# A nanobody against a bacterial demethylase

The target is a bacterial demethylase, or possibly one domain of it.

Target sequence: MNKSLSDDWRRHGQEKYLKGAKLIARDYNPYKPGWDHDHCAFCGDTFSMNEGDIKQGYSTIDSYYWICNQCYDDFKDEFEWQIEDMKE

Starting nanobody: EVQLVESGGGLVKPGGSLRLSCAASGFTISDVIMAWFRQAPGKEREFVSAIARDGYTMYADSVKGRFTISRDNAKNSLYLQMNSLRAEDTAVYYCAAEEPTYYGERRSMEFQYWGQGTLVTVSS

Co-folded model of the target and the binder:
């Protein structure tokens, strides 16, 4: 009955490592050499340089976690994300 | 036309294992996100696991390390391998499918298609 609290399938423990995180809005760039794709931490959509994949979104400062634009908009208030403006 | 039919539920002792299957028809399962949900008696339905179009897997924290989602695209079937089962895993398990979207479209982020469910009971 309480659909909104338990039904958002994208929530599966991320608050332990992403709540309050500082994020950068940026073009996709792999975490390290040999790393050629990432997935949105919430919905699983693919970031890569391949056609049809996501080319920009939000990442943690170290580029380890990525969040697509839709999931950012949907969860930013709940997760209290802060955007770092690290570009000039 | 779209059908999802779960099977493989049953009674199992704590610490045991069970494998659920979901046969899909009317669409190609690799075109959409597929998921497992469960609903225990007196509780709200909750997310268990999902598999993205490219095979990337996602898990609720409560099942991470114990459950494995997989699919067989040739058989158009989704699976959930459940290991180290506990009493709190007792629930009706549902297979679910997202409606397809094209890149760039806003996704509903909700599952449109659901199976009938299969009961898993974990009891001594």
């Amino acid at each position: 009955m309480n659909k909104s609290l338990s039904d958002d399938w994208r929530r599966h423990g991320q608050e332990k490592y992403l709540k309050g995180a500082k994020l950068i809005a940026r073009d996709y760039n792999p975490y390290k050499p040999g790393w050629d794709h990432d997935h949105c931490a919430f919905c699983g959509d693919t970031f890569s340089m391949n056609e049809g994949d996501i080319k920009q979104g939000y990442s943690t400062i170290d580029s380890y976690y990525w969040i697509c634009n839709q999931c950012y908009d949907d969860f930013k208030d709940e997760f209290e994300w802060q955007i770092e403006d690290m570009k000039e | 036309e779209v059908q999802l039919v779960e099977s493989g539920g049953g009674l199992v002792k704590p610490g045991g294992s069970l494998r659920l299957s979901c046969a899909a028809s009317g669409f190609t399962i690799s075109d959409v996100i597929m998921a497992w949900f469960r609903q225990a008696p007196g509780k709200e339905r909750e997310f268990v696991s999902a598999i993205a179009r490219d095979g990337y897997t996602m898990y609720a924290d409560s099942v991470k390390g114990r459950f494995t989602i997989s699919r067989d695209n040739a058989k158009n079937s989704l699976y959930l391998q459940m290991n180290s089962l506990r009493a709190e895993d007792t629930a009706v398990y549902y297979c679910a499918a997202e409606e397809p979207t094209y890149y760039g479209e806003r996704r509903s982020m909700e599952f449109q298609y659901w199976g009938q469910g299969t009961l898993v009971t974990v009891s001594s």

The site includes target loop residues W9, H12 and C43, strand residues H39, G44, D45 and T46, and helical residues Q70 and D74. Numbering is sequential along each chain and follows no antibody scheme. Every structure and binding verdict here is computed rather than measured.

Each candidate is made from the best design so far, called the parent, and compared with it. Changes are always in the binder.

## The edge of the interface

A candidate should at least equal its parent. Is Y59K+P100Y+E105T expected to clear that bar?

Prediction: Yes, and to surpass it. Position 59 in CDR2 grazes target H12 before and after. In CDR3, Y100 and T105 now brush target D45 and Q70 respectively, while binder Y103 stops resting against target D53 and I54. These contacts do not explain the gain, and no single change can be credited. The candidate becomes the parent.

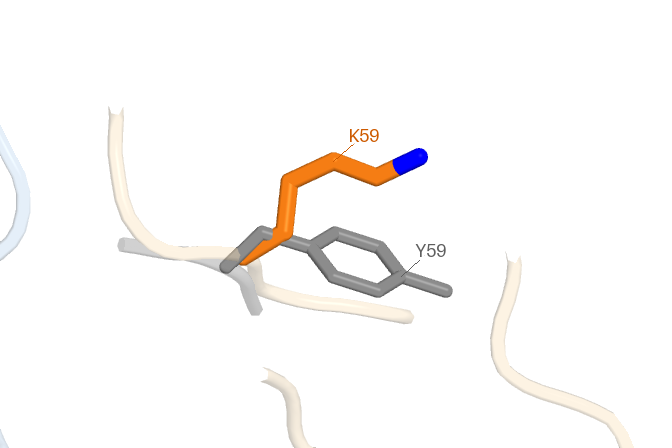
Y59K, with the old side chain gray and the new one orange; target residues, blue in close-ups, are too distant to appear here. Here and below, any dashes link polar atoms that lie close in one sampled model; a bond that most other predictions lack is treated as absent in the text.

## Around target C43, G44 and D45

Following R107W, how does modelled binding compare with the parent's?

Prediction: It is far worse. R107 in CDR3 forms a salt bridge with target D45 and a backbone hydrogen bond to target Q70. The candidate has no reliable placement, plausibly because bulky, neutral tryptophan cannot supply the charge pairing.

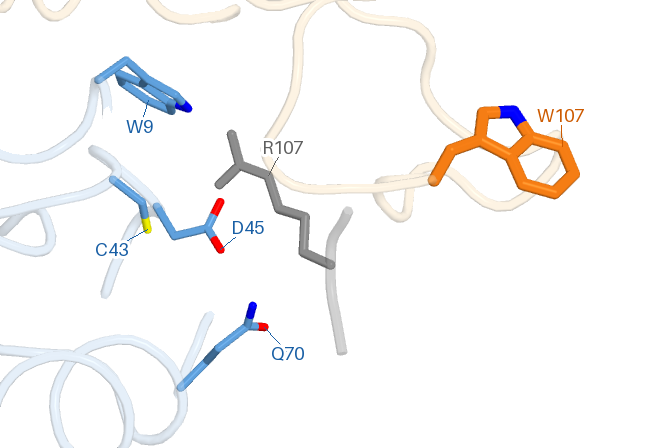
R107W overlaid on the parent's pose, with target W9, C43, D45 and Q70.

Does M58V undermine the parent's predicted binding?

Prediction: Yes, severely. M58 in CDR2 lies against target W9, H12, C43 and G44, and with valine the binding arrangement becomes uncertain. A short, branched side chain probably cannot span the surface that flexible methionine covers.

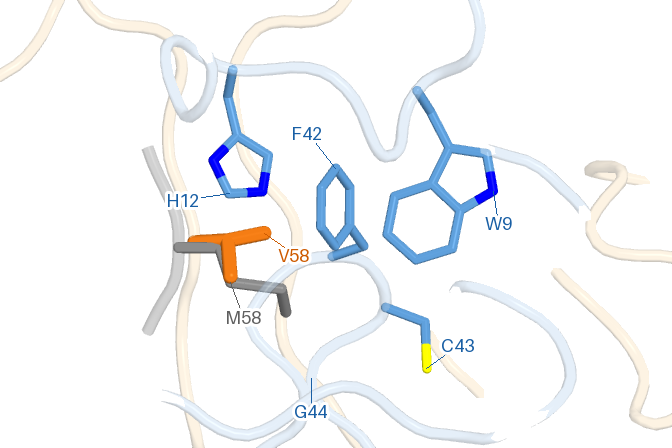
M58V with target W9, H12, F42, C43 and G44.

How does R107H affect the computed favorability of binding?

Prediction: It goes down sharply. No dependable pose replaces the one linking R107 to target D45 and Q70. Histidine is shorter than arginine and mostly uncharged, so this result and the tryptophan one suggest a need for a long, positive side chain.

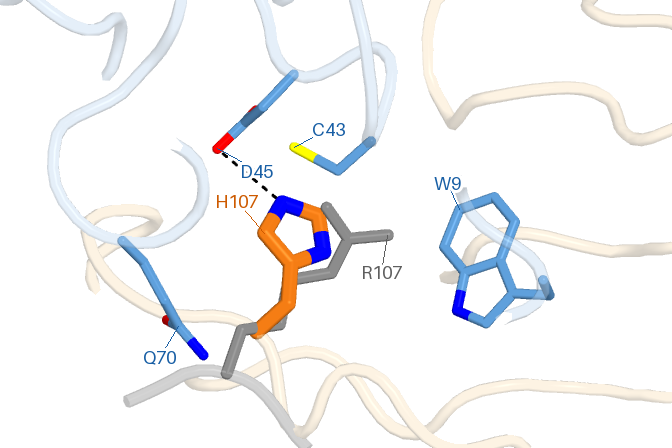
R107H with target W9, C43, D45 and Q70.

## CDR2 and the far end of CDR3

Is Y56T+R106Q+F111L expected to bind at least as well as the parent?

Prediction: No, it falls far short. In the parent, Y56 covers target H39 and G44, R106 pairs with target D74, and F111 rests on target W9. The candidate cannot be placed with confidence. It gives up aromatic surface and a positive charge together, so their costs cannot be separated.

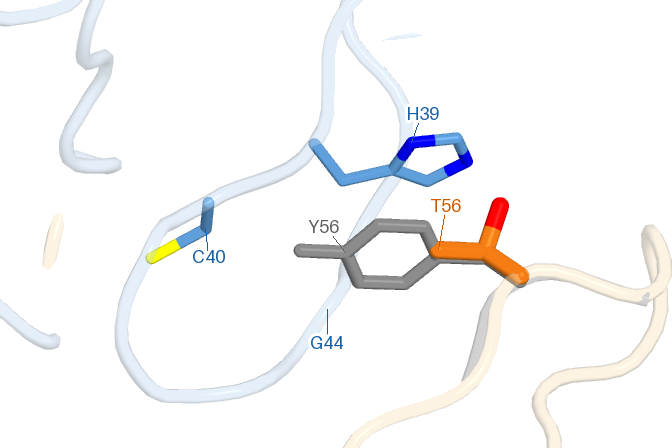
Y56T overlaid on the parent's pose, with target H39, C40 and G44.

After E110D, how does predicted binding compare with the parent's?

Prediction: It is much weaker. The change keeps the negative charge at this CDR3 position but shortens the side chain by a carbon. Neither residue holds a steady contact with the target in this comparison, so the contacts leave the loss unexplained.

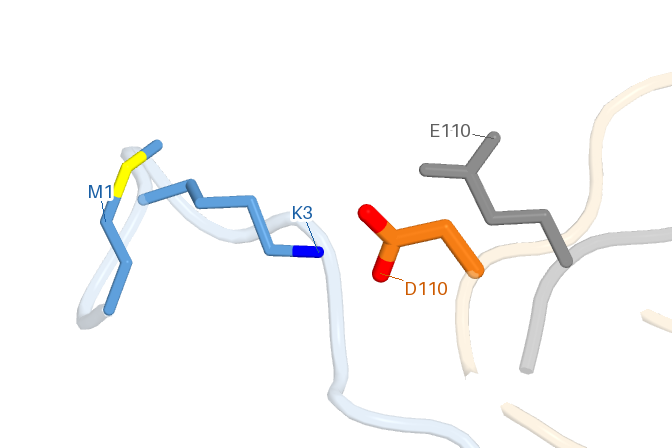
E110D with target M1 and K3.

Does I33L+D54I+M109R undercut what the parent is modelled to do well?

Prediction: Yes, badly. In the parent, I33 in CDR1 touches target W9, and D54 in CDR2 hydrogen-bonds to target H39. Binder M109 nestles against target R10, C43 and Q70. No trustworthy pose emerges for the candidate. Losing a polar contact or bringing arginine near target R10 could contribute, but neither is tested alone.

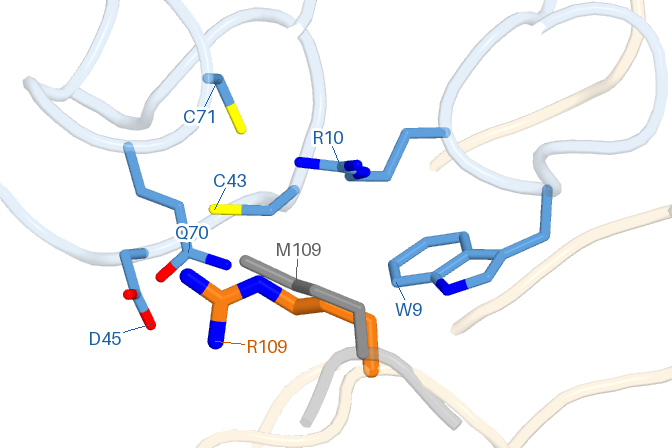
M109R overlaid on the parent's pose, with target W9, R10, C43 and Q70.

## The target's D74 helix and H39 strand

Is R106G predicted to meet the standard the parent sets?

Prediction: No, it misses by a wide margin. R106 in CDR3 lies along target Q70 and forms a salt bridge with target D74. Glycine loses the bridge and only skims target Q70, and it may also loosen the loop. New packing of binder R107 against target C43 does not compensate.

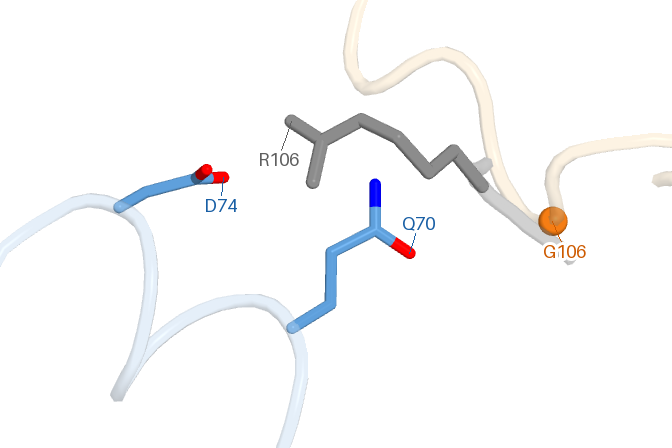
R106G with target Q70 and D74.

With D54Y+R106T+R107H, how does computed binding stand against the parent's?

Prediction: It is far poorer. The changes remove the side chains that hydrogen-bond to target H39 and pair with target D74 and D45, leaving the pose unresolved. R107H is already very costly alone, so little can be inferred about the other two.

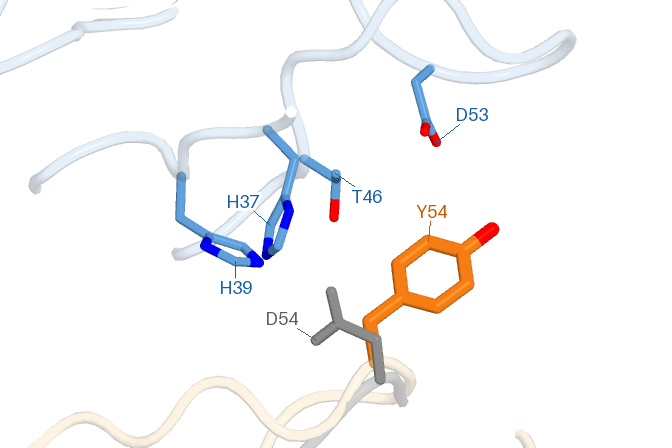
D54Y overlaid on the parent's pose, with target H37, H39, T46 and D53.

Is D54S+R106N+F111L expected to undermine the parent's hold on the target?

Prediction: Yes, greatly. The parent uses D54 at target H39, R106 at target Q70 and D74, and F111 at target W9. The candidate finds no convincing fit. Its smaller, neutral side chains may fail to reach those partners, though the share of each is unknown.

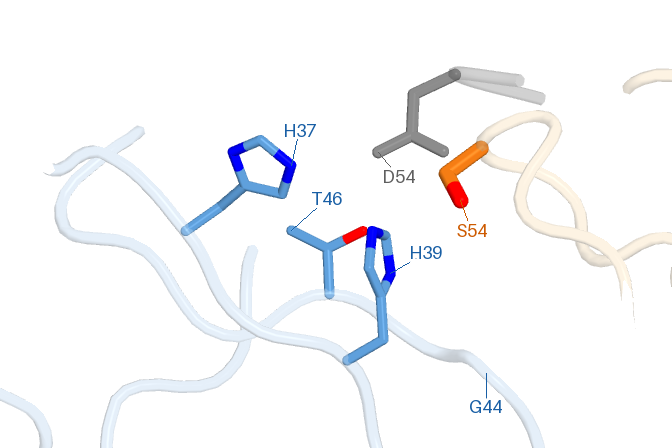
D54S with target H37, H39, G44 and T46.

## Target W9 and its neighbors

What does E98L do to the predicted favorability of binding?

Prediction: It goes up. E98 in CDR3 has no lasting target contact, whereas L98 settles against target W9, joining binder I33, F37, F47, M58 and F111. A nonpolar side chain probably suits this cluster around the indole ring better than a carboxylate does. This candidate becomes the parent.

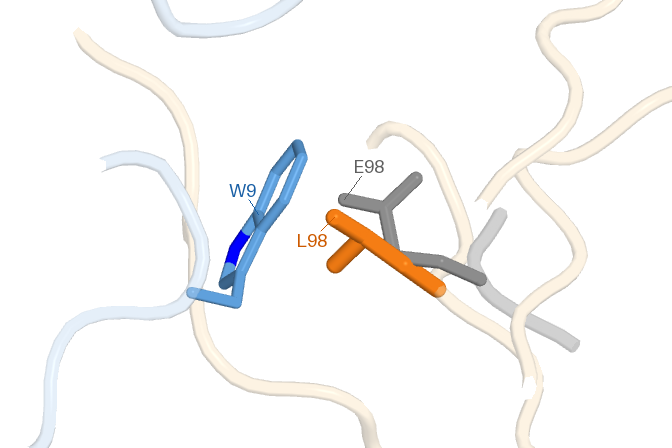
E98L with target W9.

Is Y56R+M109Y+E110Y modelled to be at least as good as this parent?

Prediction: No, it falls well below. In this parent, Y56 lies against target H39 and G44, M109 meets target W9, R10 and C43, and E110 forms a salt bridge with target K3. The candidate's placement is uncertain. Altered packing, the lost charge pair or both could be responsible.

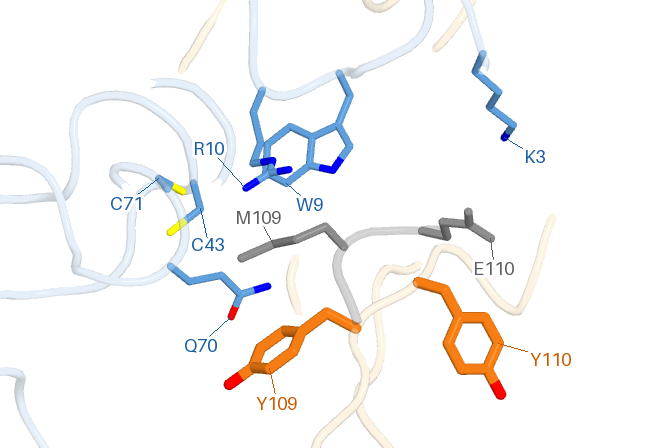
M109Y+E110Y overlaid on the parent's pose, with target K3, W9, R10, C43 and Q70.

Following K59T, how does expected binding compare with the parent's?

Prediction: It is comparable. Lysine and threonine both make only glancing contact with target H12, which suggests that neither length nor charge matters much here. The parent keeps K59.

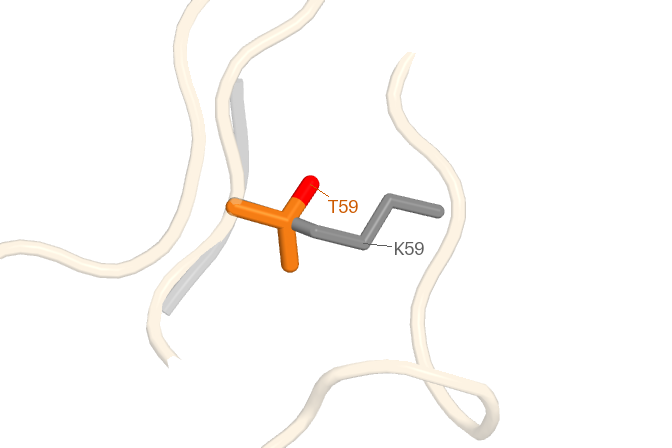
K59T, with no target residue near enough to draw.

Does L98F undermine the parent's computed binding?

Prediction: Yes, heavily. Unlike leucine, F98 makes no steady contact with target W9, and binder M58 loses its packing there too. A new salt bridge between binder R53 and target D45 does not offset this. The rigid ring may be too large for the space, implying that fit matters as well as hydrophobicity.

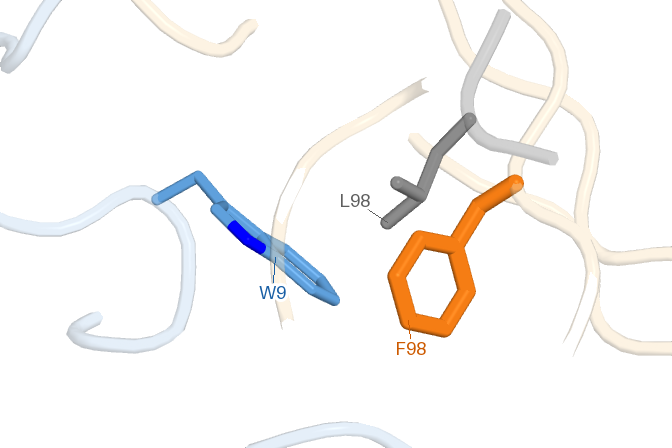
L98F with target W9.

How is the modelled favorability of binding affected by I33R+R107Y+F111S?

Prediction: It drops steeply. Binder I33 and F111, which flank target W9, become charged and polar respectively, while position 107 loses the charge that pairs with target D45. No credible pose results, and any of the three changes could contribute.

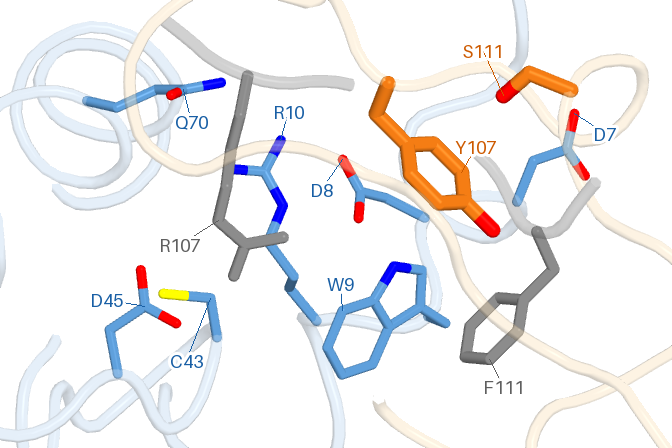
R107Y+F111S overlaid on the parent's pose, with target W9, R10, C43, D45 and Q70.

## Hydrogen-bonding positions in CDR2 and CDR3

Is D54E predicted to reach the parent's level?

Prediction: No, it falls short. D54 hydrogen-bonds to target H39 and T46, whereas the longer glutamate only leans on target T46 and nears the like-charged target D53. Binder R53 gains salt bridges with target D45 and D53, but binder D61 approaches another acid, target E15. Lost hydrogen bonds and repulsion probably outweigh the gains.

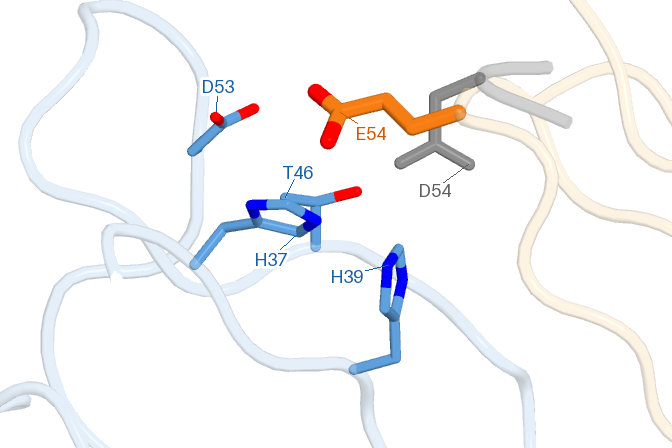
D54E with target H37, H39, T46 and D53.

After M109N, how does modelled binding compare with the parent's?

Prediction: It is far weaker. Asparagine keeps the backbone hydrogen bond to target W9 and the contact with target R10, but no longer reaches target C43. Methionine's long, nonpolar side chain therefore seems to add something the backbone bond cannot replace.

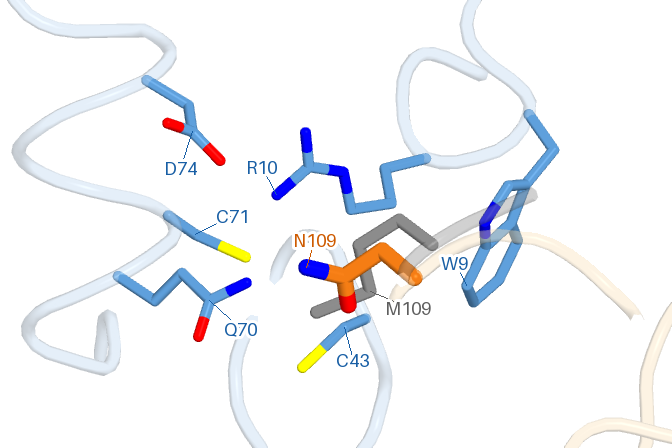
M109N with target W9, R10, C43, Q70, C71 and D74.

## The whole interface

The best design is the E98L candidate, which carries Y59K+E98L+P100Y+E105T relative to the start. It is predicted to bind far better than the starting nanobody, with moderate confidence in the modelled interface.

Its sequence: EVQLVESGGGLVKPGGSLRLSCAASGFTISDVIMAWFRQAPGKEREFVSAIARDGYTMKADSVKGRFTISRDNAKNSLYLQMNSLRAEDTAVYYCAALEYTYYGTRRSMEFQYWGQGTLVTVSS

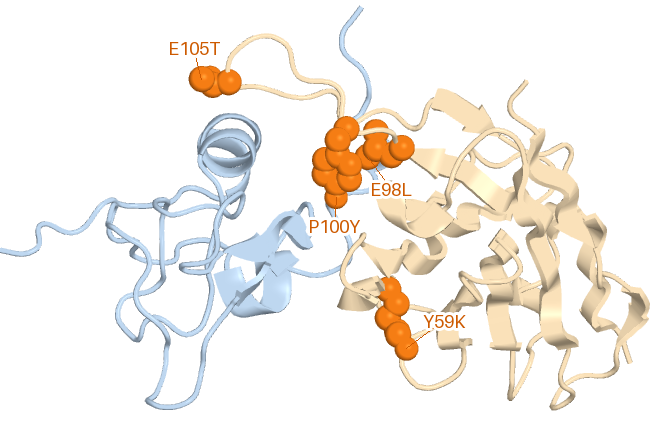
The final complex, with the target pale blue, the binder pale orange and side chains that differ from the start as orange spheres.

The predictions favor a close-fitting nonpolar cradle for target W9, built from binder I33, F37, F47, M58, L98 and F111. Leucine suits position 98 better than glutamate or phenylalanine, and long, flexible methionines at 58 and 109 reach target C43.

Around this core, they favor arginines at binder positions 106 and 107, facing target D74 and D45, and a short aspartate at 54 for target H39 and T46. Glutamate is preferred to aspartate at 110, where it pairs with target K3 in the best design. Aromatic binder Y56 covers target H39 and G44, though it is never changed alone, and position 59 accepts lysine or threonine.

The predictions argue against removing either arginine, shortening either methionine, enlarging L98 or lengthening D54, even when a new salt bridge appears elsewhere.